Some protein surfaces offer a binder no single deep pocket, only a patchwork of helix faces and connecting loops where charge, polarity and grease lie close together. The target here is such a surface: a GntR family transcriptional regulator from Amycolatopsis, or possibly one domain of it. Members of this family are bacterial proteins that bind DNA and control transcription. The binder is an antibody Fv, a heavy-chain and a light-chain variable domain, and the question is which side chains suit each part of the patch. Structures and binding outcomes alike are computed here, not measured.

Target sequence: MTRNPAEMVPFEQLADDLRTRIRAGQLAPGDKLPSARELAATQGVAPNTASRALRLLVDEGWATSRGPVGTFVSDSIPEGDEPLTLAAVAQQVADLSRTVADLQRKIEGT

Starting binder, heavy-chain then light-chain: VH: QVQLVQSGAELKKPGASVKLSCKASGYTFTYRAISWVKQATGQGLEWIGEINPGKGETYYNEKFKGRATLTADKSTSTAYMELRSLRSEDSAVYFCARLNGFTGFAIWGTGTTVTVSS VL: DIQMTQSPSSLSASVGDRVTITCKASDHIYLNLAWYQQKPGQAPRLLISGDSNLETGVPSRFSGSGTGKDYTLTISSLQPEDFATYYCQQNKEYPYTFGGGTKVEIK

A model of the two together, with the target as the first chain:
């Protein structure tokens, strides 16, 4: 777990939950993921939000779409770093700006 | 058929350790996490932790972290829970269980009774 | 940690009664809830997942409802085999937590 869910937009939060469940082994390779409608119902999100989350998993290789049959957990789960979001980059910039300001004050005090 | 078969009852003294086993069959062991749940006599259910047998990743309830250790043996399709520095309040039935997606724990082991007494 | 507060802790009822058990989460769990039945000497049995998804083989007299933090298990017409202890459980986040249980006893 590398990001605060409250800093994600709704479809990113849902996708992150699904990735976590897949990584933990709660959703196994070949399992059928809930439909967008089912996810919307169980997660309290709009159907479009659920659709975007499922599409993100497919685009990232966590899942495979089999057309009208549904979306299924990939047999090969992605490895490596979590994708950066605009919010995460903005936070890193804010943190760096604070560090620079602190360093500037230290220099001026000498 | 999907089954989780647990080891037999254990009688232990305070300060000892116990290692419980949970043998899985009827599915691909490395694909699905196994959790462990404690139930003291006449008491409710308490989640101890979970292991992903494929990747070896473990997740613990903070209450048990440092005393409980979850492992898995892929060659025998067996998950283990070791509990160290046993106390009388560790006397309980310990279940292993498997969560399927969003459905909760649909598959449970038969439970192993651990009795800790002087 | 998300605390699950289950009530009542026990109740006495007769065959044919309508029984209602409630479970309140300390934070929103968004239908990430399961209900279990447990009889003495047995492992828990999953009855319901999510809002009202009945597990295969569970009688239709069992139903679940709720949203956000507040969830209800209902047995519409209690049968002799329904005298047991019932637990709710959240699976939204680690550590998974259970309610304290509700013992349903024969009156």
């Amino acid at each position: 777990m590398t990001r605060n869910p409250a800093e994600m937009v709704p479809f990113e939060q849902l996708a992150d939950d699904l990735r976590t469940r897949i990584r933990a082994g709660q959703l196994a390779p070949g399992d059928k993921l809930p439909s967008a409608r089912e996810l919307a119902a169980t997660q309290g999100v709009a159907p479009n939000t659920a659709s975007r989350a499922l599409r993100l998993l497919v685009d990232e290789g966590w899942a495979t779409s089999r057309g009208p049959v549904g979306t299924f957990v990939s047999d090969s789960i992605p490895e490596g770093d979590e994708p950066l979001t605009l919010a995460a980059v903005a936070q890193q910039v804010a943190d760096l700006s604070r560090t620079v300001a602190d360093l500037q004050r230290k220099i001026e005090g000498t | 058929q999907v089954q989780l078969v647990q080891s037999g009852a254990e009688l232990k003294k305070p300060g000892a350790s116990v290692k419980l086993s949970c043998k899985a069959s009827g599915y691909t062991f490395t694909y699905r996490a196994i959790s462990w749940v404690k139930q003291a006599t006449g008491q409710g259910l308490e989640w101890i932790g979970e292991i992903n047998p494929g990747k070896g990743e473990t997740y613990y309830n903070e209450k048990f972290k440092g005393r409980a250790t979850l492992t898995a043996d892929k060659s025998t399709s067996t998950a283990y829970m070791e509990l160290r520095s046993l106390r009388s309040e560790d006397s309980a039935v310990y279940f292993c269980a498997r969560l399927n997606g969003f459905t909760g724990f649909a598959i449970w082991g038969t439970g192993t009774t651990v009795t800790v007494s002087s | 940690d998300i605390q699950m507060t289950q009530s009542p802790s026990s109740l006495s009822a007769s065959v044919g009664d309508r029984v209602t058990i409630t479970c309140k989460a300390s934070d929103h769990i968004y239908l990430n809830l399961a209900w279990y039945q447990q009889k003495p000497g047995q492992a828990p049995r999953l009855l319901i997942s999510g809002d009202s998804n009945l597990e295969t083989g569970v009688p239709s007299r069992f139903s679940g409802s709720g949203t956000g933090k507040d969830y209800t298990l209902t047995i519409s017409s209690l049968q002799p085999e329904d005298f047991a202890t019932y637990y709710c459980q959240q699976n939204k986040e680690y550590p998974y937590t259970f309610g304290g249980g509700t013992k349903v006893e024969i009156k």

Residues are numbered sequentially along each chain, not by an antibody scheme. On the target, helices supply Asp17, Leu18, Arg21, Arg23, Ala24, Thr42 and Gln43. Loops supply Gly25 to Pro29, Asp31, Pro34, Gly44 and Glu79. A binder must therefore satisfy arginines and acids while also covering leucines and prolines. In the starting design the heavy-chain sits along the loop from Gly25 to Asp31, and the light-chain leans on Arg21, Gln26, Thr42 and Gln43. Swaps are tried on the best design so far, and only those that improve on it are kept.

Following heavy-chain F102Y and light-chain N91E, binding to the target is predicted to be essentially unaltered, and the running best stays as it is. Phe102, in CDR-H3, packs on the target's Leu18, Arg21 and Pro34. Tyr102 keeps those contacts, reaches Leu27 and Thr42, and hydrogen-bonds to Asp17 and Arg21. In CDR-L3, residue 91 bonds to Arg21 through its own backbone, before and after. Tyrosine probably passes here because it keeps the aromatic ring; why its extra contacts bring no predicted gain is not clear.

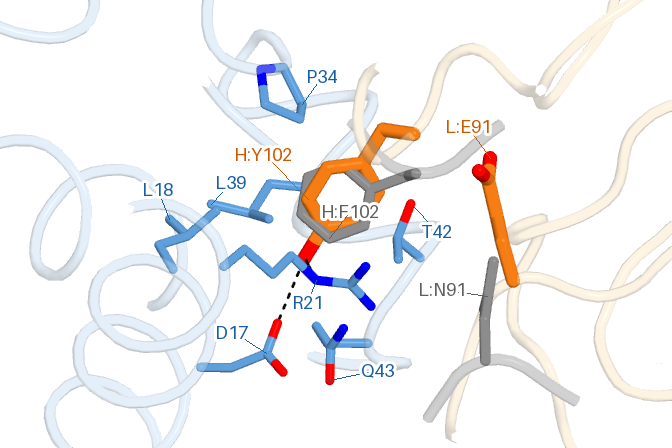
Close-up of heavy-chain F102Y and light-chain N91E, old side chains gray, new ones orange and target residues blue, among them Asp17, Leu18, Arg21 and Pro34. Throughout, dashed lines are the polar contacts of just the one model drawn; a bond that most other predictions lack is treated as absent in the text.

Heavy-chain G101A with light-chain N91I, compared with the running best, is predicted to enhance affinity for the target, and both swaps are carried forward. Gly101, in CDR-H3, shares a backbone-to-backbone hydrogen bond with the target's Gln26. Ala101 keeps it and also packs on Arg21, Gln26 and Leu27. At light-chain 91 the backbone bond to Arg21 gives way to a glancing touch. The small apolar methyl of alanine plausibly helps beside Leu27, though the two swaps are not separated.

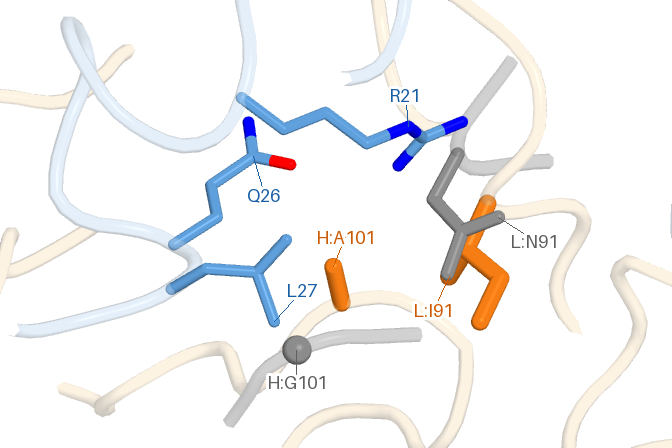
Close-up of heavy-chain G101A and light-chain N91I beside the target's Arg21, Gln26 and Leu27.

Light-chain N32Y and E93D in the binder are expected to raise affinity for the target, and both are kept. Asn32, in CDR-L1, hydrogen-bonds to the backbone of the target's Thr42. Tyr32 turns to the neighboring helix, hydrogen-bonding to Asp17 and packing on Arg21. Residue 93, in CDR-L3, has no lasting contact in either form. The gain comes despite losses elsewhere: the heavy-chain Lys55 salt bridge with Glu79, Phe102 packing on Arg21, and light-chain Tyr30 packing on Gly44. An aromatic ring that also carries a hydroxyl seems well matched to this mixed-charge spot, though the pair is not tested apart.

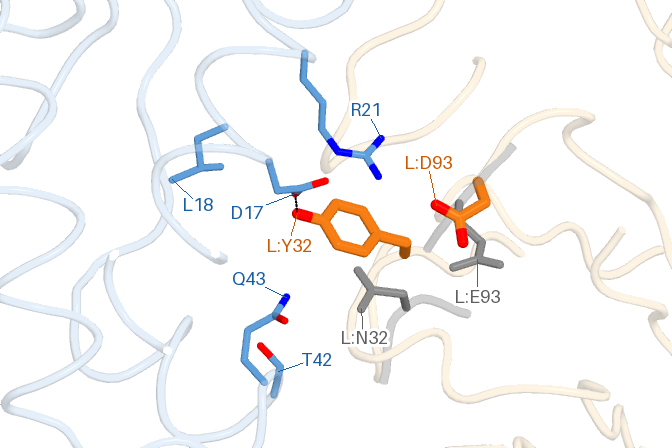
Close-up of light-chain N32Y and E93D near the target's Asp17, Leu18, Arg21, Thr42 and Gln43.

With heavy-chain Y31N and light-chain Y30N and L31P in place, predicted binding rises, and all three swaps join the running best. In CDR-H1, Asn31 still packs on the target's Pro29, as Tyr31 does. In CDR-L1, Tyr30 packs on Thr42 and Gln43, while the side chain of Asn30 hydrogen-bonds to their backbones. Pro31 packs on Thr42, as Leu31 does, and on Gln43 too. The polar amide of Asn30 may suit the exposed backbone there, but no swap is isolated.

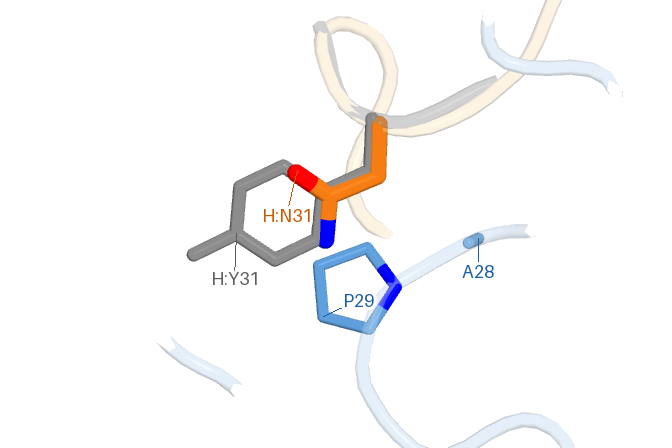
Close-up of heavy-chain Y31N near the target's Ala28 and Pro29.

Owing to heavy-chain L99D and N100L, the complex is predicted to weaken greatly, and neither swap is kept. Both sit in CDR-H3. In the running best, Leu99 packs on the target's Gln26 and Asn100 hydrogen-bonds to Asp31. With the swaps, the modelling settles on no reliable binding pose, so new contacts cannot be read. One likely factor is that a leucine side chain at 100 cannot hydrogen-bond to Asp31.

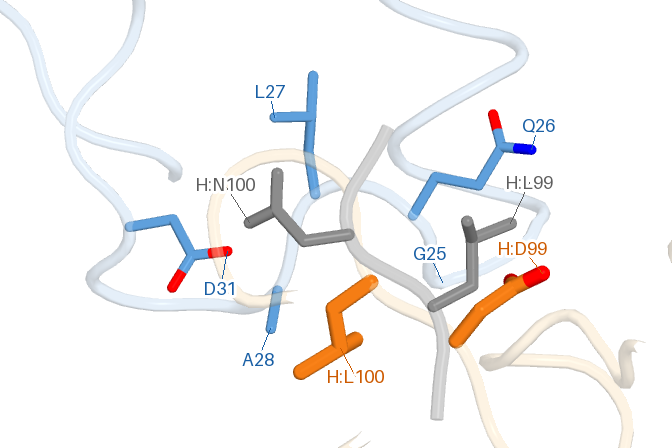
Close-up of heavy-chain L99D and N100L around the target's Gly25, Gln26, Leu27, Ala28 and Asp31.

It is through heavy-chain E50Y and A101E and light-chain Y94W that the binder is modified, and its predicted affinity for the target falls sharply. The running best is unchanged. There, Glu50 in CDR-H2 and light-chain Tyr94 in CDR-L3 each hydrogen-bond to the target's Gln26, while Ala101 packs on Arg21, Gln26 and Leu27. The altered binder has no dependable modelled pose. A charged glutamate is probably a poor neighbor for Leu27, but three swaps arrive together and the blame cannot be divided.

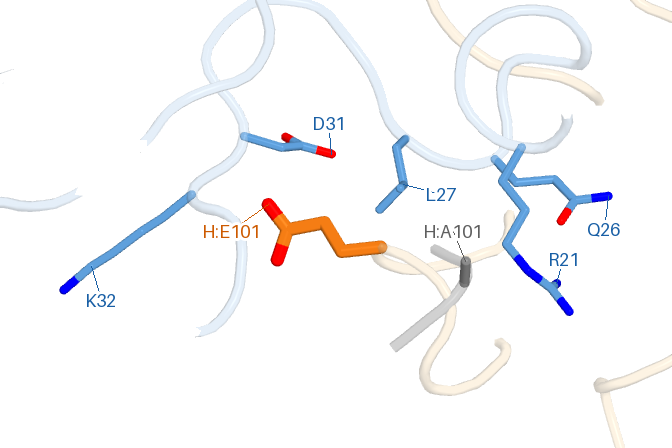
Close-up of heavy-chain A101E, the variant laid onto the earlier design's pose, with the target's Arg21, Gln26, Leu27, Asp31 and Lys32.

Following heavy-chain E57Y and light-chain I91W, binding to the target is predicted to be enhanced, and both swaps are carried forward. Glu57, in CDR-H2, only grazes the target's Arg23; Tyr57 packs on it. Trp91 keeps the backbone hydrogen bond to Arg21 that Ile91 makes in the running best, and light-chain Tyr32 now hydrogen-bonds to Arg21 as well. Against this, Glu50 and light-chain Tyr94 lose their bonds to Gln26, and Asn100 loses its bond to Asp31. The broad aromatic face of Tyr57 may explain the closer packing on Arg23, though the share of each swap is unknown.

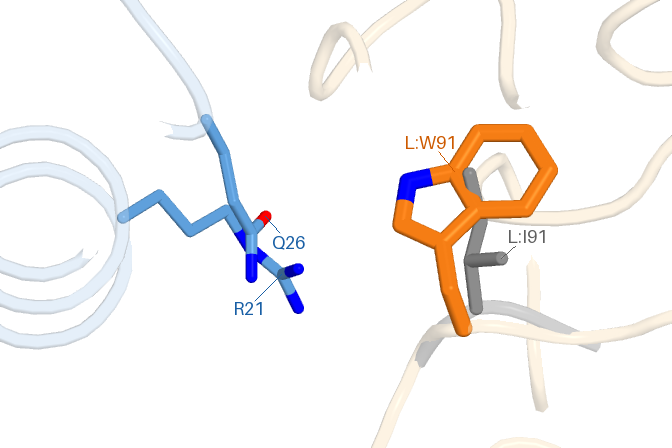
Close-up of light-chain I91W, the old binder laid onto the new pose, with the target's Arg21 and Gln26.

Heavy-chain N52L and L99V with light-chain Y32D, compared with the running best, is predicted to reduce affinity for the target by a wide margin, and the trio is dropped. In CDR-H2, the side chain of Asn52 hydrogen-bonds to the backbone of the target's Arg23, and the residue packs on Ala24. Leu99 packs on Gln26. Light-chain Tyr32 packs on Asp17 and Arg21 and hydrogen-bonds to both and to Gln43. No trustworthy pose emerges for the variant. Aspartate has no ring to replace that of Tyr32, which may matter, but the other two swaps could contribute equally.

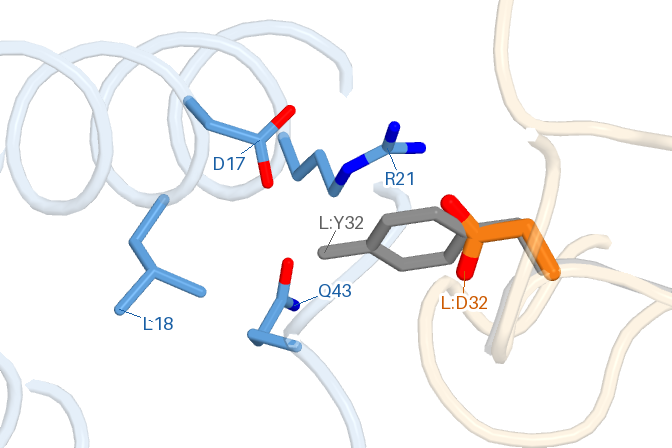
Close-up of light-chain Y32D, the variant laid onto the earlier design's pose, with the target's Asp17, Leu18, Arg21 and Gln43.

Heavy-chain F102E with light-chain Y32S and Y94D in the binder is expected to lower affinity for the target severely, and the running best stands. Phe102 packs on the target's Leu18, Leu27 and Pro34, Tyr32 holds Asp17, Arg21 and Gln43, and Tyr94 merely brushes Ala24 and Gln26. The variant's pose is too uncertain to interpret. Placing a charged glutamate among two leucines and a proline is a plausible cause, not an isolated one.

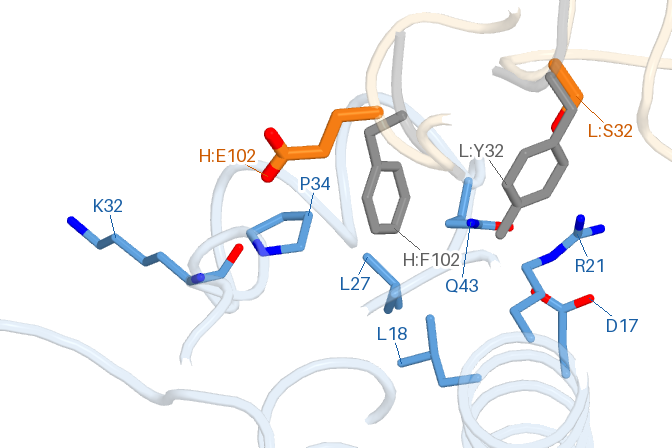
Close-up of heavy-chain F102E and light-chain Y32S, the variant laid onto the earlier design's pose, near the target's Asp17, Leu18, Arg21, Leu27 and Pro34.

With heavy-chain L99S and F102T in place, predicted binding falls steeply, and the candidate is set aside. Ser99 only skims the target's Gly25 and Gln26, where Leu99 packs on Gln26. Thr102 holds no steady contact, where Phe102 covers Leu18, Leu27 and Pro34. The binder also shifts its pose: Glu50 hydrogen-bonds to Gln26, Tyr57 packs on Ala88, and Lys74 forms a salt bridge with Asp95. These new contacts do not rescue the prediction, probably because both replacements are too small to cover the same surface.

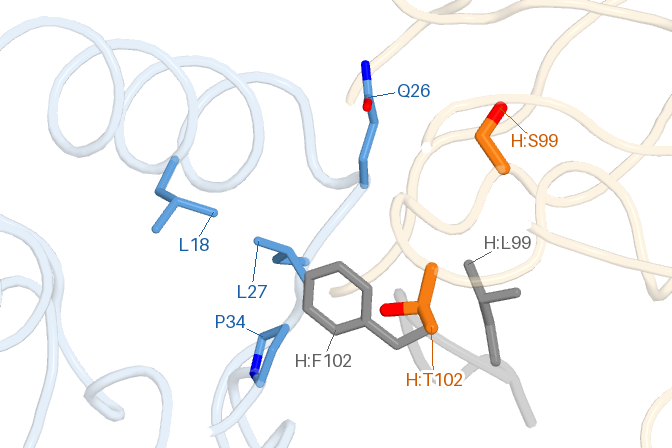
Close-up of heavy-chain L99S and F102T near the target's Leu18, Gln26, Leu27 and Pro34.

Owing to heavy-chain N31G and light-chain P31Y, the complex is predicted to weaken, and the running best remains. Gly31 just grazes the loop from Gly25 to Pro29, where Asn31 packs on Pro29. Light-chain Tyr31 keeps its packing on Thr42 but not on Gln43. Nearby, Asn30 loses its hydrogen bond to the Thr42 backbone and Tyr32 its bond to Gln43, while Asn100 regains Asp31 and Tyr94 regains Gln26. Glycine has no side chain to lay against Pro29, which may be part of the loss.

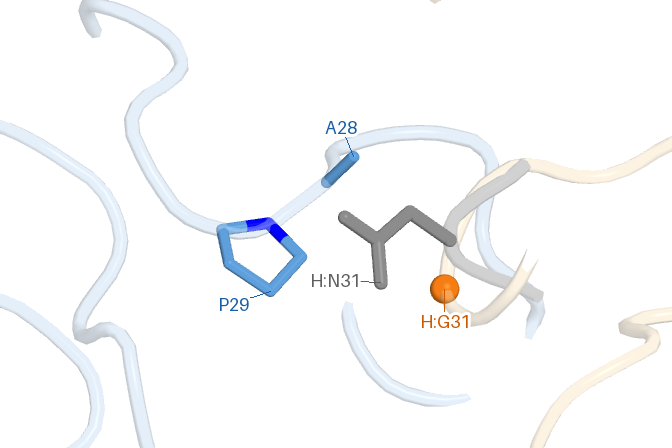
Close-up of heavy-chain N31G near the target's Ala28 and Pro29.

It is through heavy-chain A33Y and Y57E that the binder is modified, and its predicted affinity for the target falls drastically. Neither swap is kept. Ala33, in CDR-H1, packs on the target's Gly25 and shares a backbone-to-backbone hydrogen bond with it; Tyr57 packs on Arg23. The variant yields no pose worth reading. Earlier designs carry Glu57 and still dock, so suspicion leans toward the bulk of Tyr33 against the loop, though the pair is never split.

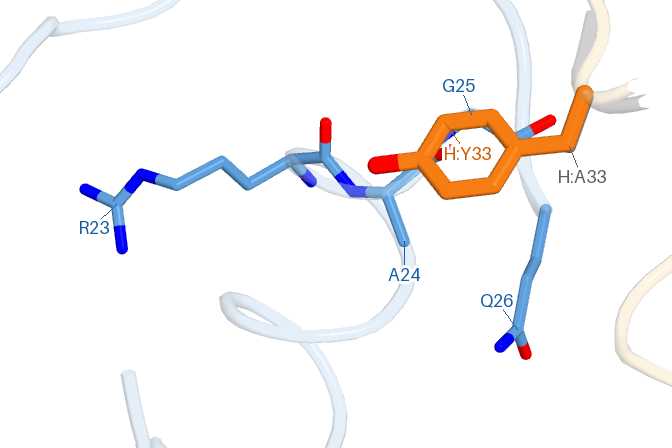
Close-up of heavy-chain A33Y, the variant laid onto the earlier design's pose, with the target's Arg23, Ala24, Gly25 and Gln26.

Following heavy-chain A101L and light-chain Y32L, binding to the target is predicted to be greatly reduced, and the running best holds. Leu101 reproduces every contact of Ala101, including the backbone bond to Gln26. Leu32, by contrast, only skims Arg21, where Tyr32 packs and hydrogen-bonds. Asn30 also loses the Thr42 backbone, while Tyr94 gains a bond to Gln26. The contacts point to position 32, where leucine offers neither ring nor hydroxyl, but they do not clear Leu101.

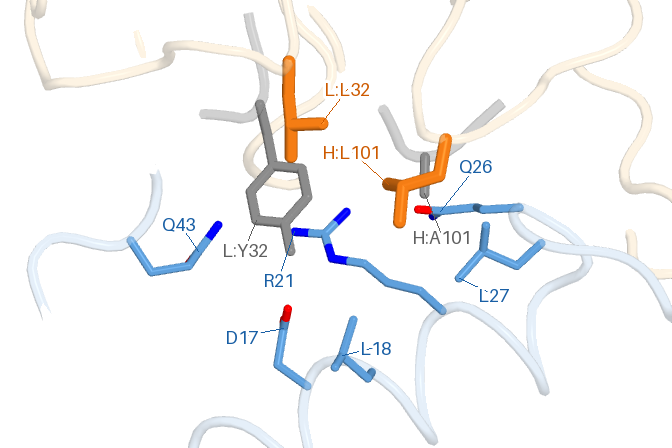
Close-up of heavy-chain A101L and light-chain Y32L near the target's Asp17, Leu18, Arg21, Gln26, Leu27 and Gln43.

Heavy-chain F102M with light-chain Y96W, compared with the running best, is predicted to reduce affinity for the target, and both swaps are left behind. Met102 still packs on Leu27 and Pro34 but loses Leu18. In CDR-L3, Tyr96 hydrogen-bonds to Gln26, whereas Trp96 packs on it. Tyr94 gains a bond to Gln26, and Tyr32 loses the one to Gln43. Methionine is apolar but lacks the flat ring of phenylalanine, a possible reason for the thinner coverage.

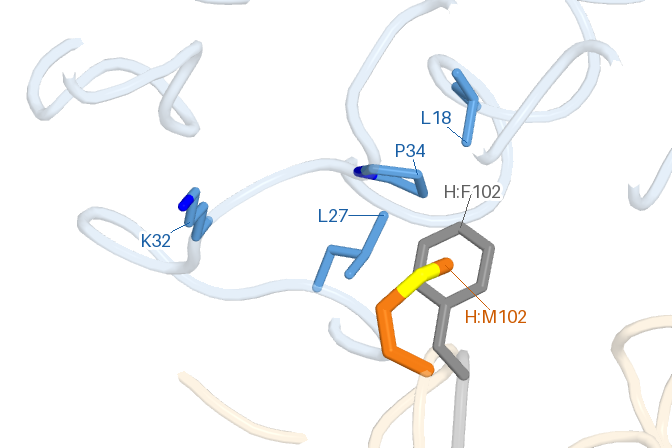
Close-up of heavy-chain F102M near the target's Leu18, Leu27, Lys32 and Pro34.

Heavy-chain L99N and light-chain Y32Q in the binder are expected to lower affinity for the target strongly, so the running best is retained. Asn99 still packs on Gln26. Gln32 barely meets Asp17, Arg21 and Gln43, all of which Tyr32 engages firmly. Ala33, Glu50 and Tyr94 each gain a contact with Gln26, while Asn30 loses the Thr42 backbone. Glutamine is polar but not aromatic, which may be why it cannot stand in for tyrosine; the part played by Asn99 stays open.

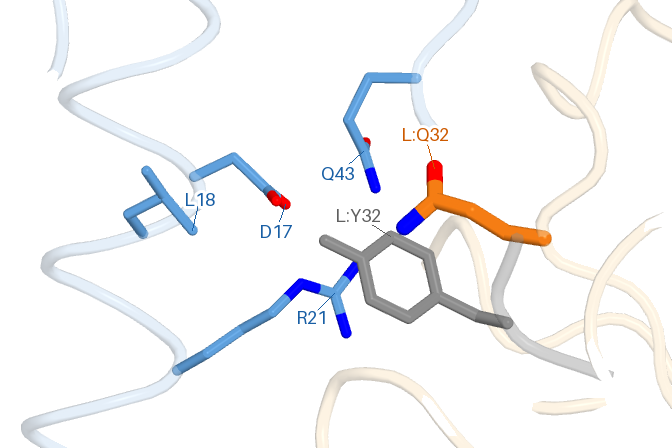
Close-up of light-chain Y32Q near the target's Asp17, Leu18, Arg21 and Gln43.

With heavy-chain N100Q and light-chain Y32W in place, predicted binding falls, and neither swap is adopted. Trp32 packs on Asp17, Arg21 and Gln43 but makes none of the hydrogen bonds of Tyr32. Gln100 lightly touches Gln26, where Asn100 brushes both Gln26 and Asp31, and Ala101 no longer packs on Arg21. Tryptophan supplies a ring without tyrosine's hydroxyl, a likely contributor to the loss.

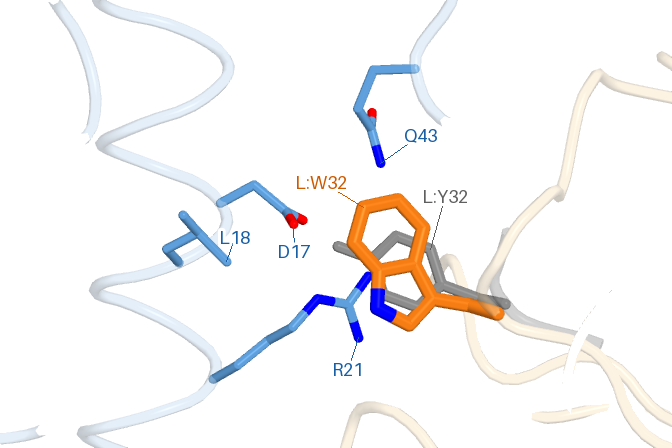
Close-up of light-chain Y32W near the target's Asp17, Leu18, Arg21 and Gln43.

Owing to heavy-chain N31Y and N52H, the complex is predicted to stay about as strong as before, so the running best is not replaced. Tyr31 packs on Pro29 just as Asn31 does. His52 keeps the packing on Ala24 but gives up the hydrogen bond to the Arg23 backbone. Most of the packing survives, which may be why the prediction hardly moves.

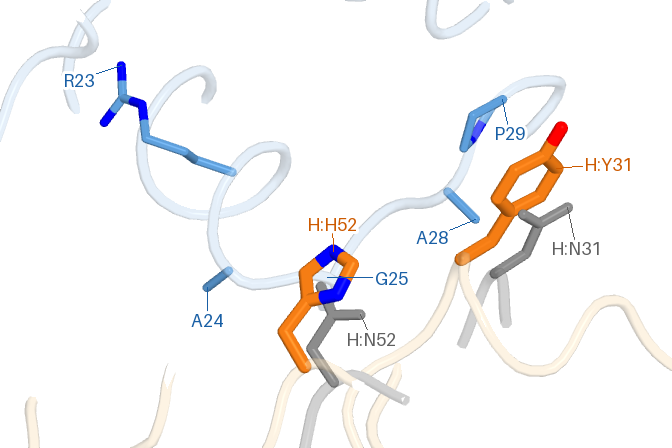
Close-up of heavy-chain N31Y and N52H near the target's Arg23, Ala24, Gly25, Ala28 and Pro29.

The overall best is therefore the design reached with heavy-chain E57Y and light-chain I91W. Relative to the start it carries heavy-chain Y31N, E57Y and G101A, and light-chain Y30N, L31P, N32Y, N91W and E93D. It is predicted to bind far better than the starting design, with a confident modelled interface, though whether it really binds is unknown.

Final binder, heavy-chain then light-chain: VH: QVQLVQSGAELKKPGASVKLSCKASGYTFTNRAISWVKQATGQGLEWIGEINPGKGYTYYNEKFKGRATLTADKSTSTAYMELRSLRSEDSAVYFCARLNAFTGFAIWGTGTTVTVSS VL: DIQMTQSPSSLSASVGDRVTITCKASDHINPYLAWYQQKPGQAPRLLISGDSNLETGVPSRFSGSGTGKDYTLTISSLQPEDFATYYCQQWKDYPYTFGGGTKVEIK

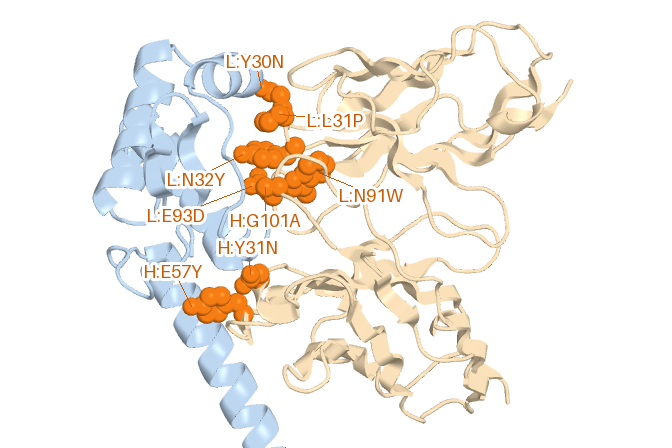
The whole final complex, target pale blue and binder pale orange, with the side chains that differ from the start as orange spheres.

What the predictions favor is a binder that matches each patch of this target in kind. At light-chain 32, facing Asp17, Arg21 and Gln43, they favor tyrosine, with both ring and hydroxyl. Every replacement tried there, Asp, Ser, Leu, Gln or Trp, belongs to a losing candidate, though always with a partner swap. At heavy-chain 102, over Leu18, Leu27 and Pro34, they favor an aromatic: Phe or Tyr serves, while Met, Thr and Glu appear only in losing combinations. Heavy-chain 99, against Gln26, is best left as leucine, since Asp, Val, Ser and Asn all accompany large predicted losses.

Close to the Gly25 to Leu27 loop, small residues look safest: alanine at heavy-chain 33 and 101. Tyr33, Glu101 and Leu101 all coincide with steep declines, none of them isolated. Tyrosine at heavy-chain 57 is favored for Arg23, and Asn30 with Pro31 in the light-chain for Thr42 and Gln43. Some positions are more forgiving. Heavy-chain 31 accepts Asn or Tyr on Pro29, with Gly doubtful, and heavy-chain 52 accepts Asn or His. Light-chain 91 tolerates varied side chains, in keeping with its backbone bond to Arg21, and Trp is the one in the best design. What to avoid, on these predictions, is charge among the leucines, bulk against the tight loop, and any trade of the light-chain Tyr32 for a side chain lacking its ring or its hydroxyl.